Target, the BglII control element from the Bacillus subtilis group: MDIRERFGKTVSSIRRKQNLSQEKLAEISKLDRTYIGGVERGERNLSLLNIERLSNALQMEISEVFRLMEGDTHNED

Starting minibinder: SEEEEEAEEARRLAEELFVAFASEALRDYRRARRRGESVERAERKLEIALEVYSAYADGGITSPEDLRQFALDEFRELRRANQ

Predicted structure:
Amino acid sequence: MDIRERFGKTVSSIRRKQNLSQEKLAEISKLDRTYIGGVERGERNLSLLNIERLSNALQMEISEVFRLMEGDTHNED
Amino acid sequence: SEEEEEAEEARRLAEELFVAFASEALRDYRRARRRGESVERAERKLEIALEVYSAYADGGITSPEDLRQFALDEFRELRRANQ
Repeated sequence: MDIRERFGKTVSSIRRKQNLSQEKLAEISKLDRTYIGGVERGERNLSLLNIERLSNALQMEISEVFRLMEGDTHNED
Repeated sequence: SEEEEEAEEARRLAEELFVAFASEALRDYRRARRRGESVERAERKLEIALEVYSAYADGGITSPEDLRQFALDEFRELRRANQ
């Protein structure tokens, strides 16, 4: 699985657990909703600005998001 | 199988390297922004993290040791370019 796909899957999982729609996450993160959809599908390149905005909006440290990508966290079971 | 275990080890290493480089890049990015400095170095670190992972994911590097060496070489090039 490509790293963009893993990151996007992780973002989607966290968002869903917080009961946020893609539209709401876009609003909180100040990103376009179409961009959020693309990120979650692994179709967009990663940038530090957007990674930070998503992490802040989801109220998680970046290190925690990256650990979820590795499957090292309790959130995945 | 031995081949499956080596491939899994390479996958875990690729993810670990990406996490390490990307986390460092984000810390550098935040620092540069706070100081009003260029974020170019931080952005290049993220690019290297992605390149290292892609070298694994595209099937070009399947050995953990070769992947580690590739990452070291890419990081050294970044340091030279910024000196």

All structures and effects on binding described here were computed, not measured by experiment.

## Trial 1: E16S + R33Y

Relative to the starting design, the first baseline, E16S + R33Y was predicted to weaken the interaction. In binder helix 1, E16 had only grazed target E70, whereas R33 had formed a salt bridge with target E52. Tyrosine cannot supply that positive charge, a plausible cost, although the variant could not be placed reliably on the target.

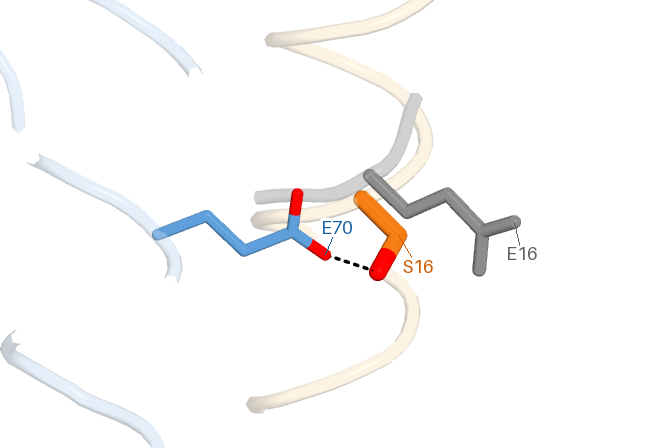
E16S near target E70, with the old side chain gray, the new one orange and target residues blue. Here and below, any dashes link polar atoms that lie close in one sampled model; the discussion ignores those that don't recur across predictions.

## Trial 2: R11Q + A22S

Predicted binding fell after R11Q + A22S. Glutamine removed a positive charge near target R6, in principle a relief, but serine put a polar hydroxyl where binder A22 had rested against target F66. That hydrophobic contact may have suffered, though no dependable model of the complex emerged to show it.

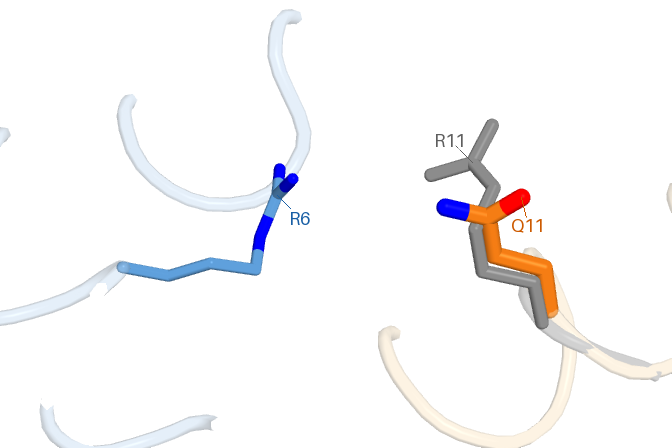
R11Q near target R6, with the variant laid onto the earlier design's pose.

## Trial 3: F18M + L46R

In silico, F18M + L46R looked like a large downgrade. Binder F18 had lain against target I3, F66 and M69, and binder L46, in helix 2, against target S47 and L48. The variant's placement was uncertain, but trading an aromatic ring for a flexible chain, and a leucine for a charge, probably suited these largely nonpolar surfaces poorly.

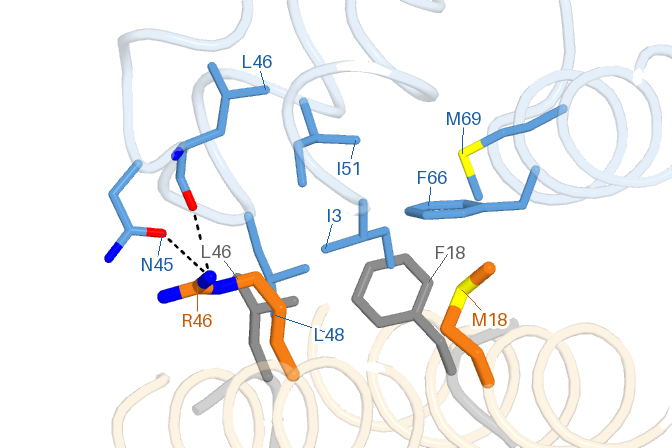
L46R and F18M among target I3, N45, L46, L48, I51, F66 and M69.

## Trial 4: R33S + L46I

Compared with the baseline, R33S + L46I weakened the modelled interaction, and no reliable binding arrangement was found. Serine, like tyrosine before it, gave up the charge that paired with target E52. Isoleucine kept binder position 46 hydrophobic, but branches closer to the backbone and may have fitted differently against target S47 and L48.

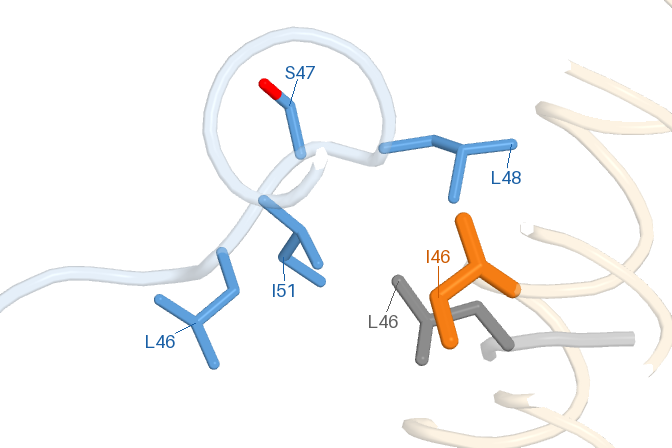
L46I beside target L46, S47, L48 and I51.

## Trial 5: F21K + S54D

Predicted binding improved after F21K + S54D. Binder position 21 had no consistent target contact before or after. In helix 2, S54 had none either, but D54 formed a salt bridge with target R4, which may have outweighed its closeness to the negative target D2.

Elsewhere, binder L50 met target L46 and binder R11 no longer crowded target R6, while binder F18 lost target M69 and binder V19 lost target E70. Both changes entered the baseline.

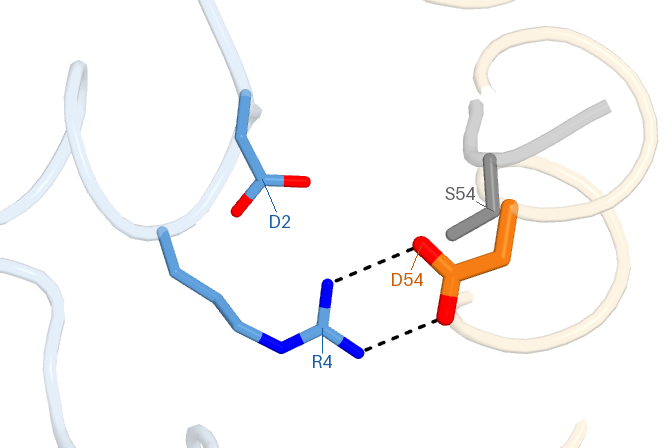
S54D beside target D2 and R4.

## Trial 6: E15L + S23T + R76E

The calculations marked E15L + S23T + R76E as an upgrade. Binder E15 had formed a salt bridge with target R6 but also sat near the like-charged target E70. Leucine lay against both, suggesting that nonpolar contact served better than a charge caught between attraction and repulsion.

Binder position 23 shifted its glancing contact from target I62 and S63 to F66, and position 76, in helix 3, stayed off the interface. Binder V19 regained target E70, and binder Y53 hydrogen-bonded to the backbone of target M1. All three changes were kept.

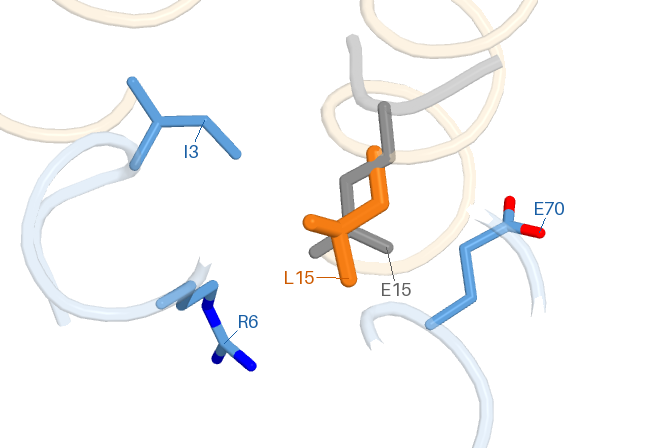
E15L among target I3, R6 and E70.

## Trial 7: E6R + E16R

Relative to the baseline, E6R + E16R made the predicted interaction neither stronger nor weaker. Binder position 6 had no lasting target contact with either charge, and R16 only brushed target E70, as E16 had. Neither arginine found a firm partner, and the baseline stood.

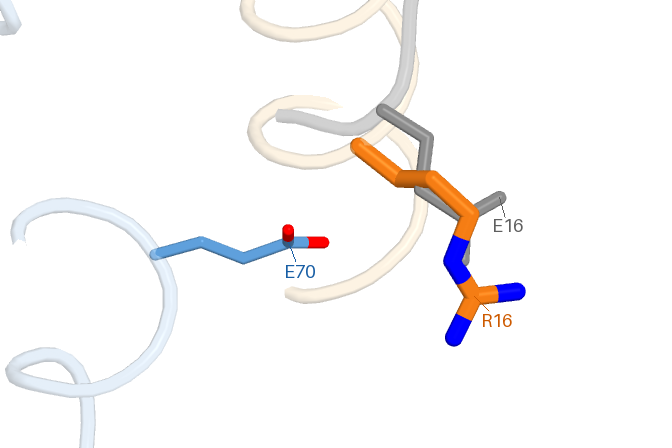
E16R near target E70.

## Trial 8: E8R + E16R

Modelled binding rose after E8R + E16R. Binder E8 had made no regular contact, but R8 reached D77 at the target's acidic C-terminus, and binder R11 gained a salt bridge to the same residue. R16 again only skimmed target E70. Since E16R had also appeared in the neutral trial 7, added positive charge at position 8 was the likelier cause. Both changes were carried forward.

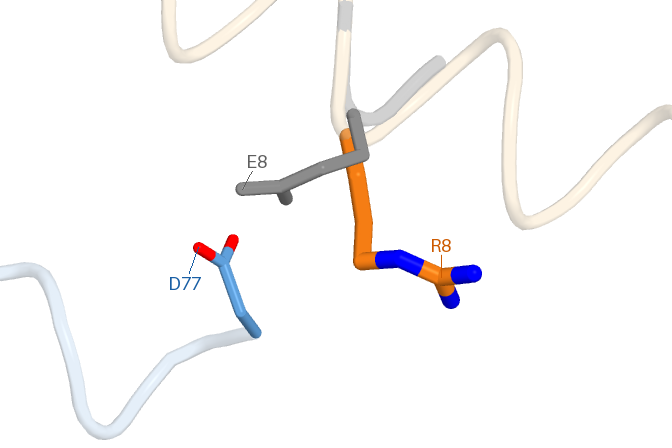
E8R beside target D77.

## Trial 9: F18Y + L26M

Checked in silico, F18Y + L26M looked like a downgrade. Binder Y18 kept target I3 and M69 but lost F66, perhaps because its hydroxyl fitted this hydrophobic patch poorly. Binder M26 added target I51 to the leucine's contacts with target L48, E52 and I62. However, binder V19, R30 and L50 lost their packing against target E70, E52 and L46, respectively. The baseline was retained.

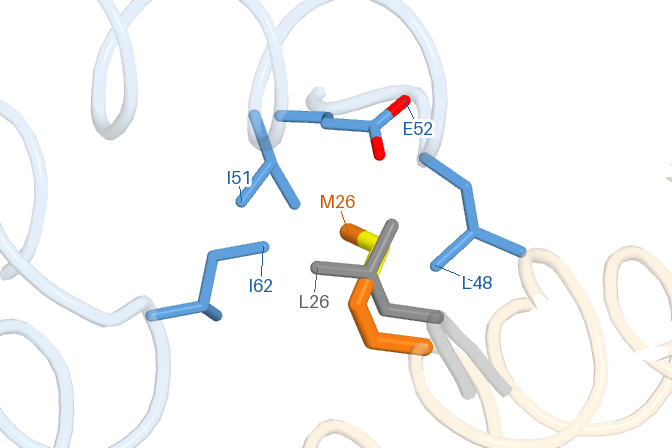
L26M among target L48, I51, E52 and I62.

## Trial 10: V39T + L72A

Against the baseline, V39T + L72A left the predicted interaction about the same. These binder positions, in helices 2 and 3, did not engage the target before or after. Binder Y29 picked up target L49 without evident benefit, and neither change was kept.

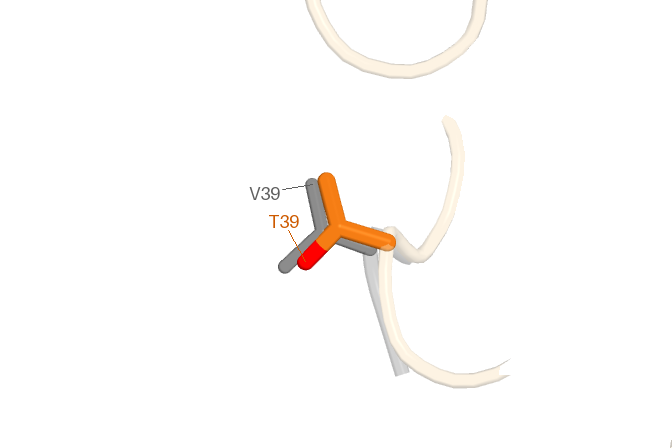
V39T, with no target residue close enough to be drawn.

## Trial 11: R11E + A22W + A25L

Predicted binding dropped sharply after R11E + A22W + A25L. Binder R11 had formed salt bridges with target E76 and D77 and a hydrogen bond to the E76 backbone. E11 paired with target R6 instead, and binder R8 also lost target D77, so release of the acidic tail was a plausible cost.

Binder W22 reached beyond target F66 to F7, L46 and I51, while binder L25 met target L48 just as alanine had. The added bulk may have disturbed the fit, since binder R30 and L50 lost their packing on target E52 and L46. The changes were discarded.

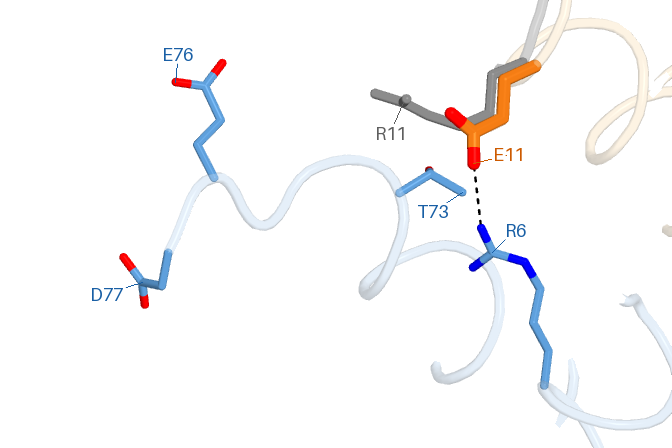
R11E with target R6, T73, E76 and D77.

## Trial 12: V19A + A57E

In the model, V19A + A57E came out as an upgrade. The smaller A19 kept target F66 and let go of target E70. In binder helix 2, A57 had made no persistent contact, whereas E57 lay against target M1 and hydrogen-bonded to its backbone. That hold on the N-terminus may have helped, as may alanine's preference for helices. Although binder L26 lost target L48, this variant became the baseline.

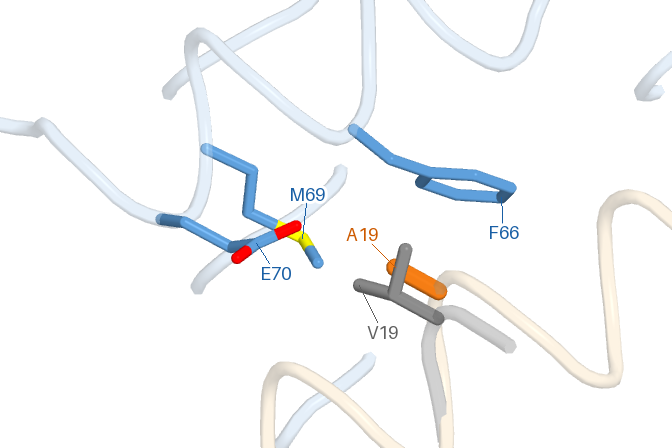
V19A near target F66, M69 and E70.

## Trial 13: R30H + E57R

Relative to the baseline, R30H + E57R was predicted to make the interaction much weaker. Binder R30 had formed a salt bridge with target E52 and a hydrogen bond with target N56. The shorter, mostly neutral histidine hydrogen-bonded to E52 but kept neither original bond.

Binder R57 still touched target M1 but lost the backbone hydrogen bond, which a carboxylate can accept and an arginine side chain cannot. Renewed contacts from binder F18 to target M69 and binder L26 to target L48 apparently did not compensate.

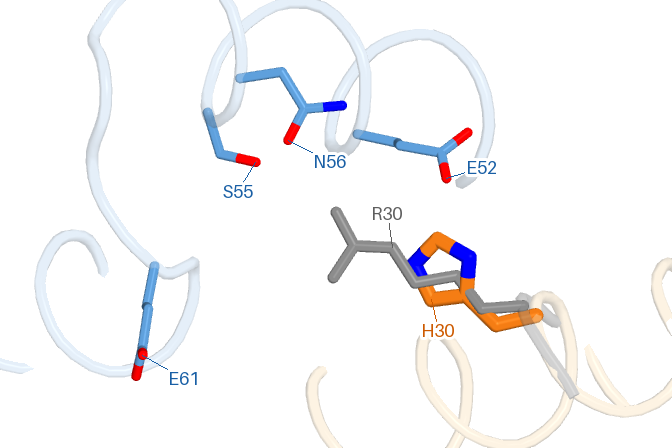
R30H near target E52, S55, N56 and E61.

## Trial 14: D28E + Y29F

Predicted binding was essentially unchanged after D28E + Y29F. Binder position 28 remained off the interface, and F29 covered target L48 and L49 as tyrosine had. The ring therefore seemed to do the work, with the hydroxyl dispensable. The baseline stayed in place.

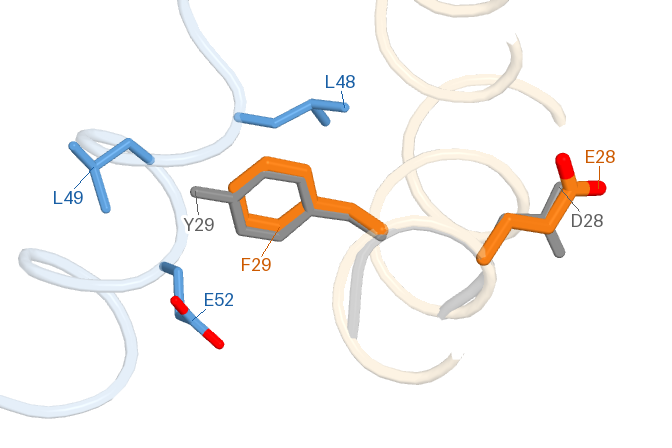
Y29F and D28E near target L48, L49 and E52.

## Trial 15: E43W + L46R + E57Y

By computation, E43W + L46R + E57Y was a major downgrade. Binder W43 pressed against target L48, which glutamate had hardly reached. Binder R46 kept target L48, lost S47 and met target L46, hydrogen-bonding to its backbone but bringing charge among leucines.

Binder Y57 touched target M1 and D2 without the glutamate's backbone hydrogen bond. Binder R8 and L50 also lost target D77 and L46, although binder F18 regained target M69. The misplaced charge and missing bond were plausible culprits, but could not be separated.

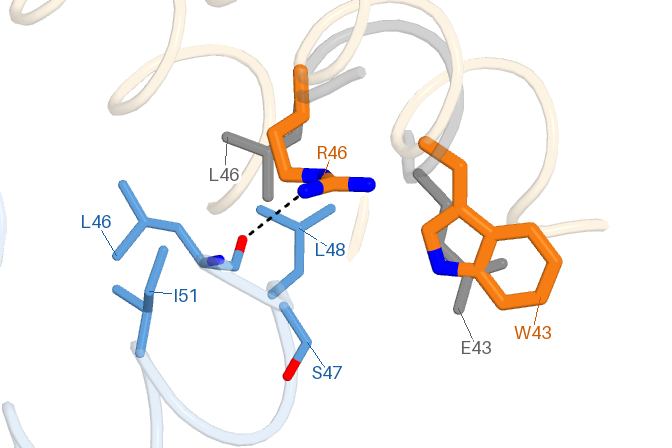
L46R and E43W beside target L46, S47, L48 and I51.

## Trial 16: R11K + F18Q + Y29W

Compared with the baseline, R11K + F18Q + Y29W greatly weakened the predicted interaction and left the binder's placement uncertain. Lysine kept the charge that binder R11 had offered target E76 and D77, but not its forked shape. Glutamine put a polar group where binder F18 had met target I3, L46 and F66, and tryptophan enlarged the ring facing target L48 and L49. Losing F18 was a likely cost, though it was not isolated.

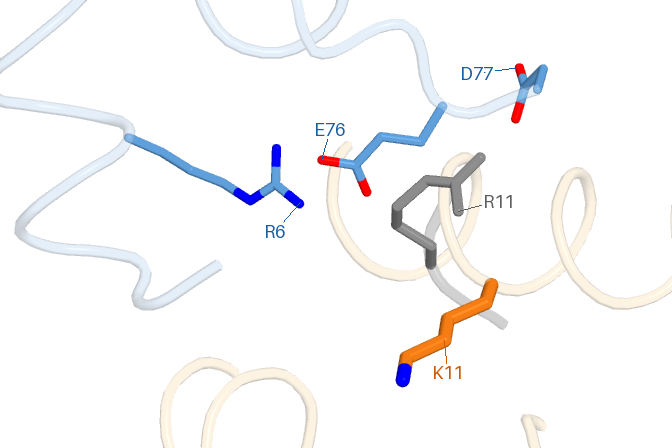
R11K near target R6, E76 and D77, with the variant laid onto the earlier design's pose.

## What the predictions favor

The best design came from trial 12 and carried E8R + E15L + E16R + V19A + F21K + S23T + S54D + A57E + R76E. Its interface was modelled with confidence, and its predicted binding was far better than at the start.

Final sequence: SEEEEEAREARRLALRLFAAKATEALRDYRRARRRGESVERAERKLEIALEVYDAYEDGGITSPEDLRQFALDEFEELRRANQ

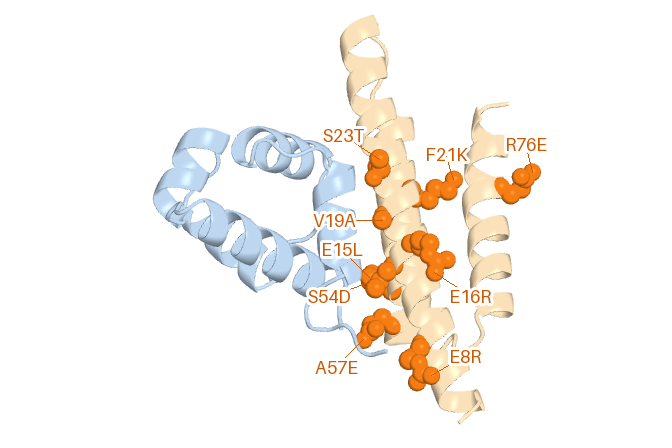
The final complex, with the target pale blue, the binder pale orange and side chains that differ from the start as orange spheres.

Because changes came in groups, the preferences at individual positions are inferences. The predictions favor a hydrophobic center, with binder F18 against target I3, L46 and F66, small A19 and A22 against target F66, and L26 against target I62. Target L48 suits binder A25, L46 and a tyrosine or phenylalanine at 29, while binder L50 covers target L46. Leucine at binder position 15 appears preferable to an acid between target R6 and E70.

Around that center, the models favor matched polar partners. Binder arginines at 8, 11 and 12 face the target's acidic E76 and D77, and those at 30 and 33 pair with target E52. At the target's N-terminus, binder D54 pairs with R4, while binder Y53 and E57 hydrogen-bond to the M1 backbone.

The predictions argue against replacing binder F18, L46 or E57, giving up the arginines at 11, 30 or 33, or putting polarity or bulk at 22. Touching more of the target did not by itself improve predicted binding, as binder W22, M26 and W43 each did so in designs that fared worse.